# Changing an antibody against a Saganbacteria four helix bundle protein

The target is a four helix bundle protein from Saganbacteria.

Target sequence (possibly one domain of the protein): MIFMFENLNVYKKAIDFVDNLYSLCDNLKQSSLSKIADQLRRASLSIPLNIAEGCGRFHNKERKQFYKVSRGSLHECVPLLEMLLRRKQLSKEEFINLYNNADQIGMMLNGLIRSVDNYVNRKADSRKAENPISV

Starting antibody Fv, numbered sequentially along each chain: VH: QVQLQQSGPELVRPGASVKMSCKASGYSNLYGLTHWVKQRPGQALEWIGMIIPYLELSTLNQKFRGKATLNVDKSSNTAYMQLSSLTSEDSAVYYCARRWFGKDYWGQGTTLTVSS VL: DIQMTQSPASLSASVGETVTITCRASENIESYSTWYQQKQGKSPQLLVYNTGNLAEGVPSRFSGSGSGTQFSLKINSLQPEDFGGYFCQHQYKVPPTFGGGTKLEVK

Predicted starting complex, target first:
């Protein structure tokens, strides 16, 4: 059995992103960067976890809220990665690749949030049709 | 609403350089990416490169290294592209584009004509 | 670089018909397929991102599908405003290359 979120491209990309960032953090050589690394691990892991949590919610308002938290955590990763770039822990090319991956996940999260809005609109229309006076 | 306004058409001689601008107006996300794209008449689009405005961090398609240089003025929210050593192959429309919240915003294009 | 091979290069159709344009990537681009419409003399307009997500304001008669290396744009029940240029792009990695384009003309 496969959970619904396992088929979501945004979830798959978020997991790969987290894995990449954990590997980055594990290879950091300066102990002074440990707090940035811990924050980056926490923020990045929150991305797929909140996607999965939202998918398990019955109410669309709750689902959307979890997806928005996921997006916020994704945004948090960007300044943490910039800090690592400024501390020369990332090459320019490595940072640009991670930045582009984050941007792609962000677009996919925005699409996921929009899909909840479209479902709500369709469901509202269905409720009007579902209860016609006498068939 | 973001709008991208590109500089006007350019007519230049071979061997010269040109600098084009792309100014964002309205609310804009400084974390977004500004892309530059070339389109010769009747041909496909070619990706030139991109710049992250607030970091002033750019990368180019290898085909355009030595041809194009990307810059930005953060205070005016304006991206610039300079093309050097111009030839007739550089005659094209050049677009800038920015992605923002699942939308791409495109400038109107700058037409460059390189003519002897 | 990842090559995007788009077909057909030209397509004639009548209002009300259904058409499909395809794009093949030379490498796996997962779901990072994007489609643009470009009217004559105008800048491109986003239609579809991440394979099947319609951009805001795009009519539901447009749909995108595919995965991996094979992607398509389908336009059901063509309207007069749908004639023009179409092209794909991958946004999987740098450089995000474009397909060769498809000119959709009225028959």

All structures and outcomes here are computed predictions, and none has been tested in the lab.

1. The first step is heavy-chain Y54N, in the CDR-H2 loop, where the tyrosine rests against target E82 and hydrogen-bonds to it. The prediction comes out about level, so the starting design remains the current lead. The shorter asparagine makes no lasting contact with the target, which suggests that the tyrosine's bond to E82 contributes little.

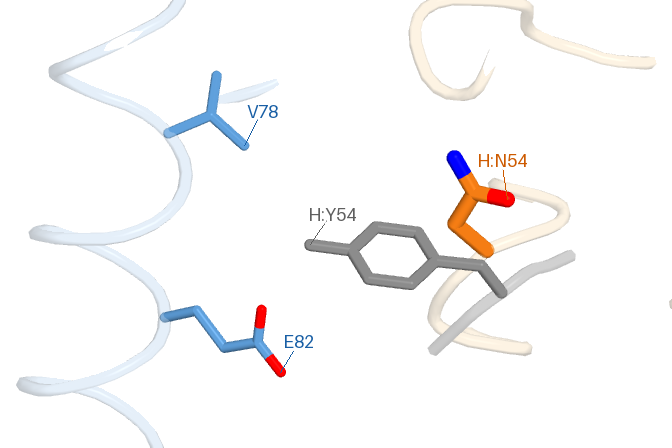
Heavy-chain Y54N beside target V78 and E82, with the old side chain in gray, the new one in orange and target residues in blue. Dashes in these pictures mark polar contacts in a single prediction; the text follows the consensus of the predictions, so the two can differ.

2. Heavy-chain S58G removes a CDR-H2 side chain from a residue that only grazes target I96. By the score, little changes, and the serine stays. Glycine brushes I96 just as lightly, so the hydroxyl seems to do little work here.

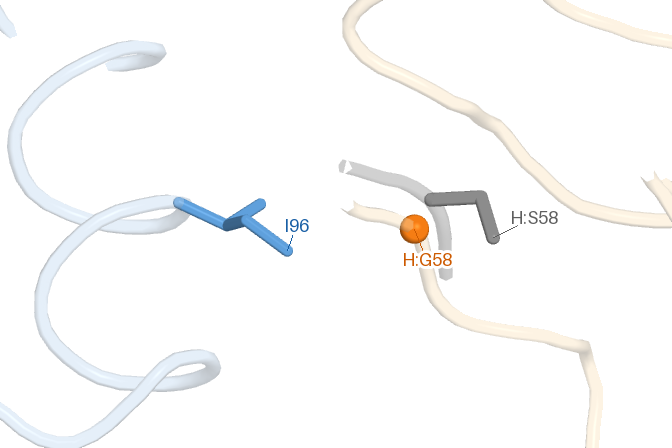
Heavy-chain S58G near target I96.

3. Light-chain K93E reverses a charge in CDR-L3, at a lysine with no consistent target contact. The modelled interface deteriorates sharply, and the change is dropped. The variant cannot be placed on the target with any confidence. No lost contact accounts for this, though the lysine might matter through its charge or its effect on the loop's shape.

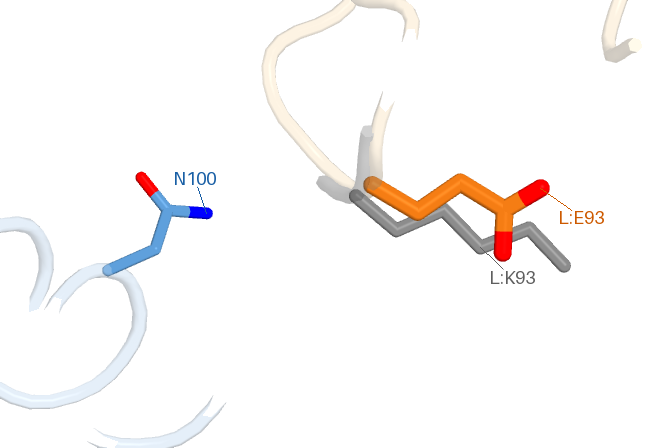
Light-chain K93E near target N100, with the variant laid onto the earlier design's pose.

4. Light-chain K93Q swaps the same lysine for a neutral, polar side chain. This variant falls far behind in the prediction, again without a reliable pose, and the current lead keeps its lysine. Since glutamine adds no negative charge, the likelier problem in both steps is the loss of lysine itself.

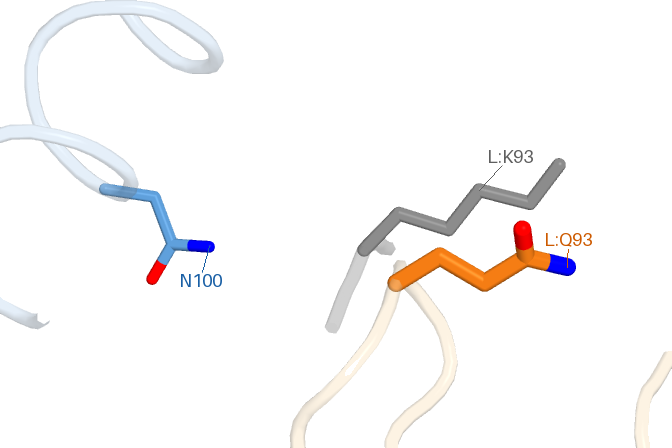
Light-chain K93Q near target N100.

5. Heavy-chain L33A trims a CDR-H1 leucine that lies against target Y99. The modelled interface improves greatly, and this design becomes the current lead. The alanine hardly reaches Y99, so extra contact at this position is not the explanation. Leucine may have been crowding the tyrosine, and a methyl group could let the surrounding loops settle more closely.

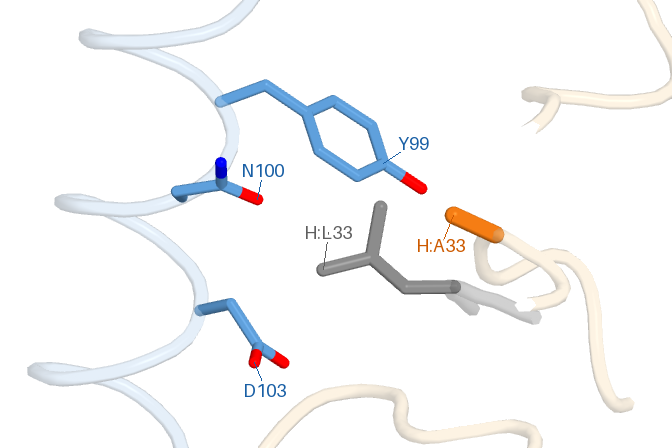
Heavy-chain L33A with target Y99, N100 and D103.

6. Heavy-chain L55V shortens a CDR-H2 leucine that sits against target E82 and F95. The variant scores about even with the current lead and is not kept. Valine holds on to E82 and trades F95 for target L85. Other contacts shuffle: heavy-chain Y54 gains target V78, for instance, while heavy-chain M50 loses target I96. Either greasy side chain appears to suit this spot.

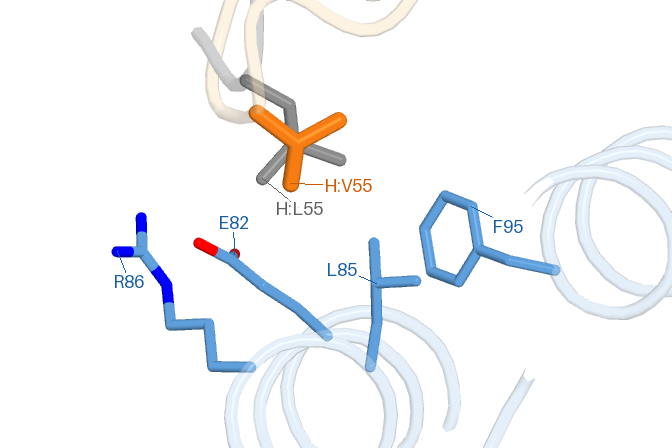
Heavy-chain L55V among target E82, L85, R86 and F95.

7. This step pairs heavy-chain F101Y with light-chain N50S. The phenylalanine, in CDR-H3, nestles against target L74, H75, D103 and G106, while its backbone hydrogen-bonds to D103 and N110. The asparagine, in CDR-L2, bonds to target N9 and touches M108. The pair is inferior by the score and is set aside. Serine keeps M108 and bonds to target Q104 instead, but tyrosine is left just skimming N110. Its added hydroxyl may not fit where the ring sat, although the two changes cannot be judged separately.

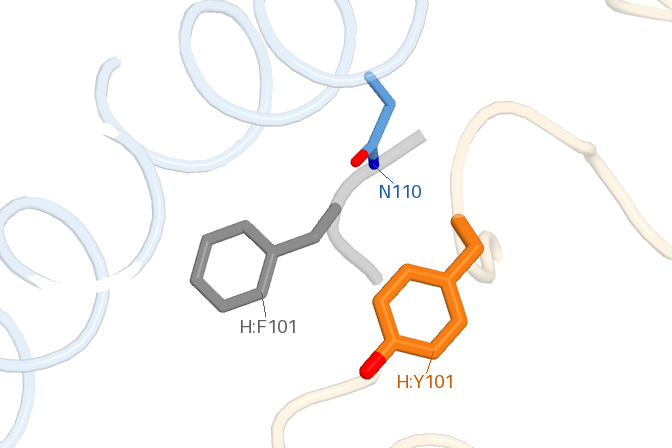
Heavy-chain F101Y near target N110, with the old binder laid onto the new pose.

8. Heavy-chain Y54R comes together with light-chain S31N. In the current lead, the tyrosine leans on target E82, and the CDR-L1 serine hydrogen-bonds to target K13. The variant comes out ahead in the prediction and takes over as the current lead, carrying both changes along with heavy-chain L33A. Arginine forms a salt bridge with E82, and asparagine preserves the K13 bond. Heavy-chain Y31 gains contact with target V78, and heavy-chain W100 now touches and hydrogen-bonds to target H75, while a few light-chain contacts fade. Pairing opposite charges is a plausible source of the gain, but neither change is tested alone.

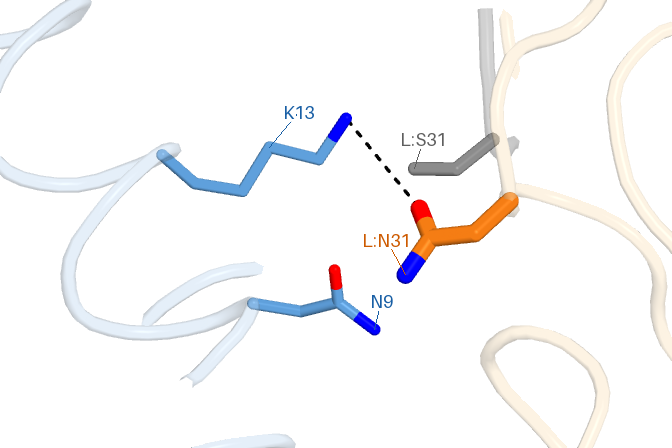
Light-chain S31N beside target N9 and K13.

9. Heavy-chain L57A and F101M replace two hydrophobic residues. The CDR-H2 leucine covers target K92, F95 and I96, and the phenylalanine now reaches target R71 as well as its earlier partners. The modelled interface deteriorates, so neither change is retained. Alanine loses F95, methionine loses R71 and H75 while keeping the backbone bonds, and heavy-chain W100 lets go of H75. Thinner packing at either site could be responsible.

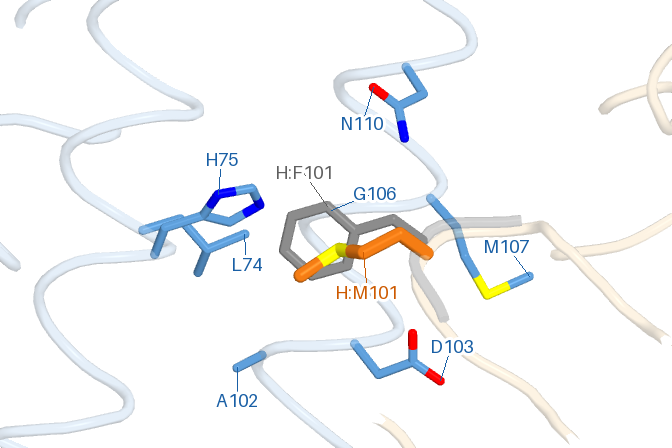
Heavy-chain F101M surrounded by target L74, H75, D103, G106 and N110.

10. Heavy-chain I52L moves the branch point of a CDR-H2 side chain that rests on target Y99. The result trails the current lead in the prediction, and isoleucine stays. Leucine touches both Y99 and target F95, but heavy-chain M50 loses target N100 and heavy-chain W100 loses target H75. The new shape may nudge the antibody enough to cost more elsewhere than it gains locally.

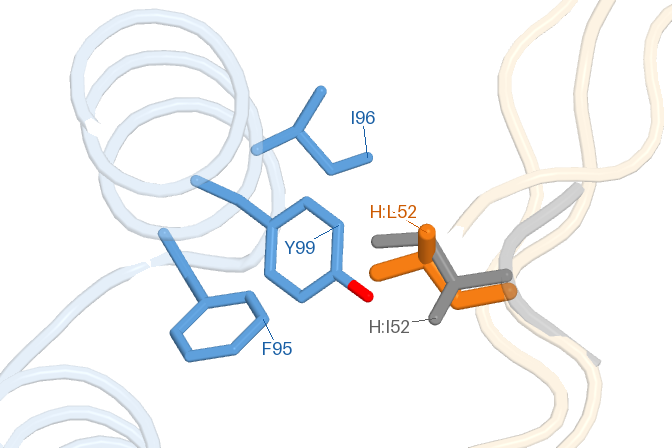
Heavy-chain I52L next to target F95, I96 and Y99.

11. Heavy-chain I52L returns, now with heavy-chain G102T, at a CDR-H3 glycine in faint contact with target D103 and M107. By the score this pair is inferior, and it is discarded. Threonine meets target N110, but heavy-chain W100 loses target H75 and V78, and heavy-chain R54 ends up near the like-charged target R86. I52L alone already sets the design back, so all that can be said of threonine is that it offers no rescue.

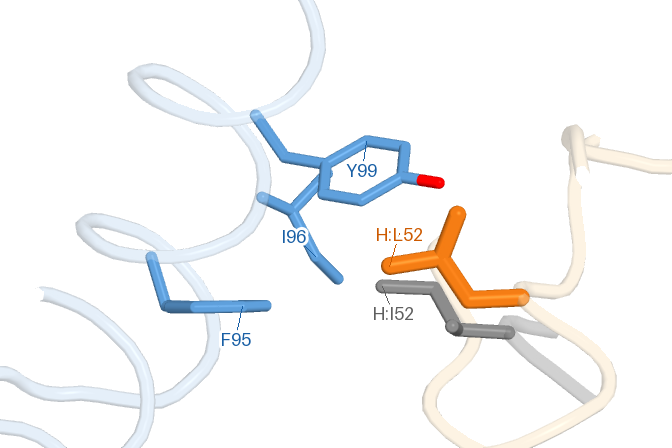
Heavy-chain I52L with target F95, I96 and Y99.

12. Light-chain Q91K puts a positive charge in CDR-L3, where glutamine hydrogen-bonds to target Q104. The variant comes out behind in the prediction, leaving the current lead in place. Lysine scarcely touches Q104, and heavy-chain W100 again parts from target H75. An amide can both donate and accept hydrogen bonds, which may make glutamine the better partner for Q104.

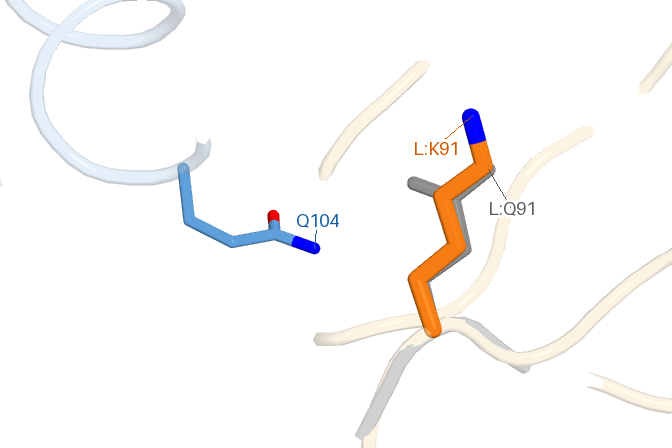
Light-chain Q91K beside target Q104.

13. Heavy-chain S58A revisits the CDR-H2 serine, whose backbone now hydrogen-bonds to target K92. The modelled interface is essentially unchanged, and the change is not adopted. Alanine makes the same backbone bond. Taken with the glycine of step 2, this suggests that the hydroxyl is dispensable.

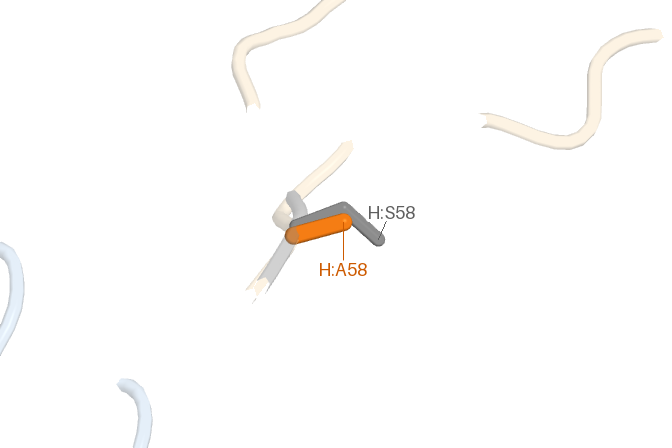
Close-up of heavy-chain S58A, with no target residue near enough to be drawn.

14. Heavy-chain L57W enlarges the leucine that spans target K92, F95 and I96. The variant is far inferior by the score, and leucine is kept. Tryptophan reaches target L85 but gives up I96, as does heavy-chain T59, and the CDR-H1 backbone bonds to target Y99 rearrange. The bulky ring probably pushes the loop off the I96 patch.

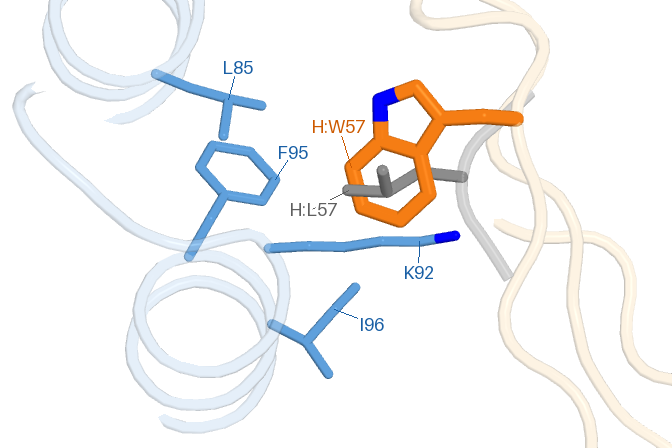
Heavy-chain L57W among target L85, K92, F95 and I96.

15. Heavy-chain N29H alters a CDR-H1 residue with no persistent target contact. The prediction puts it about on a par with the current lead, which stands. Histidine finds no regular partner either, as expected for a position outside the contact surface.

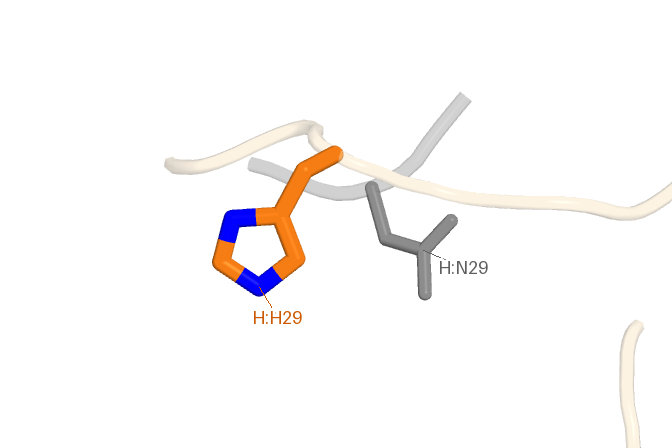
Close-up of heavy-chain N29H, with no target residue within drawing distance.

16. Heavy-chain I52L, at the target Y99 contact, is combined with light-chain N50W, where the asparagine now bonds to target Q104 and touches M108. The modelled interface deteriorates severely, and both changes are dropped. Tryptophan spreads over target N9, K13 and M108 but forfeits the Q104 bond, and heavy-chain W100 loses target H75 and D103. The drop exceeds that of I52L alone, suggesting that the large ring adds a penalty, at least in this pairing.

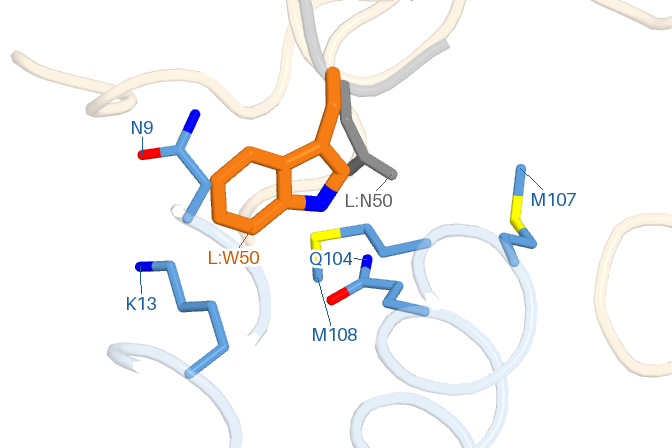
Light-chain N50W with target N9, K13, Q104 and M108.

17. Heavy-chain T59P replaces a CDR-H2 threonine that lies against target I96. The variant lands far behind in the prediction and is not carried forward. Proline still touches I96, and heavy-chain R99 gains a salt bridge to target D103. However, heavy-chain M50 loses I96, and the hydrogen bonds from heavy-chain G32 to target Y99 and from heavy-chain W100 to target H75 disappear. Proline's rigid ring and missing backbone NH may distort the strand that supports CDR-H2.

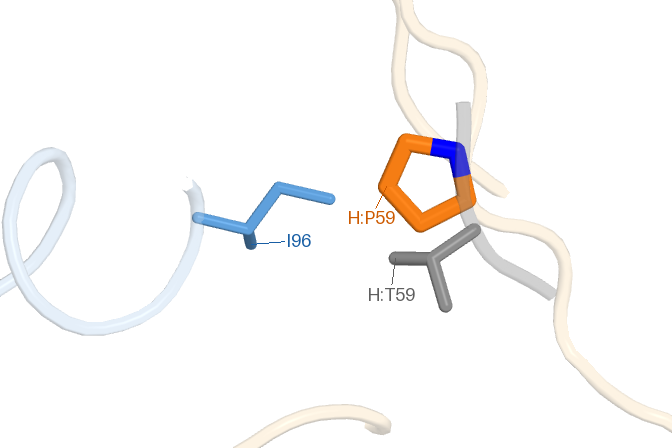
Heavy-chain T59P against target I96.

The best design overall is the one from step 8, with heavy-chain L33A and Y54R and light-chain S31N. It comes out far ahead of the start in the prediction, though confidence in its modelled interface is only moderate.

Final sequence: VH: QVQLQQSGPELVRPGASVKMSCKASGYSNLYGATHWVKQRPGQALEWIGMIIPRLELSTLNQKFRGKATLNVDKSSNTAYMQLSSLTSEDSAVYYCARRWFGKDYWGQGTTLTVSS VL: DIQMTQSPASLSASVGETVTITCRASENIENYSTWYQQKQGKSPQLLVYNTGNLAEGVPSRFSGSGSGTQFSLKINSLQPEDFGGYFCQHQYKVPPTFGGGTKLEVK

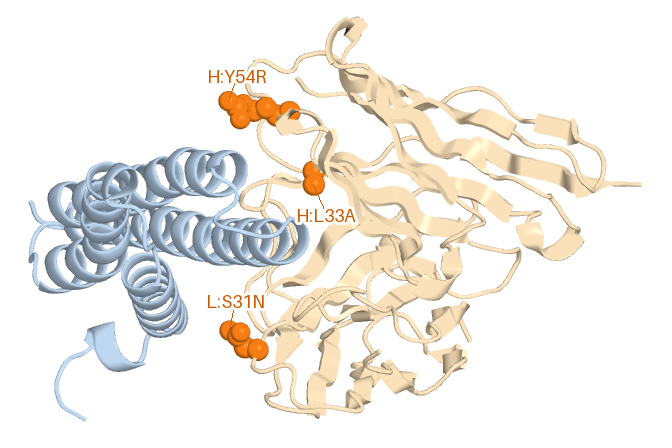
The whole final complex, with the target in pale blue, the antibody in pale orange and side chains that differ from the start as orange spheres.

For this target, the predictions favor well-fitted hydrophobic side chains over the helical patch formed by F95, I96 and Y99. That means isoleucine at heavy-chain 52, leucine at 57, and leucine or valine at 55, with M50 and T59 resting on target I96. The clearest gain comes from a small residue, alanine, at heavy-chain 33. In CDR-H3, the favored design sets the aromatic rings of W100 and F101 against the target surface around L74, H75 and D103. The bond from heavy-chain W100 to target H75 is worth watching, as many of the lower-scoring variants lose it.

Around that core, the predictions favor matched polar partners. Heavy-chain R54 pairs with target E82 and light-chain N31 with target K13, though these two are supported only as a pair. Light-chain E30 also meets K13, and the amides of light-chain N50 and Q91 bond to target Q104. Heavy-chain 29 and 58 tolerate the changes tried.

The predictions argue against tryptophan at heavy-chain 57 and probably at light-chain 50, proline at heavy-chain 59, leucine at heavy-chain 52 and lysine at light-chain 91. They also favor leaving light-chain K93 in place, even though it shows no regular contact with the target.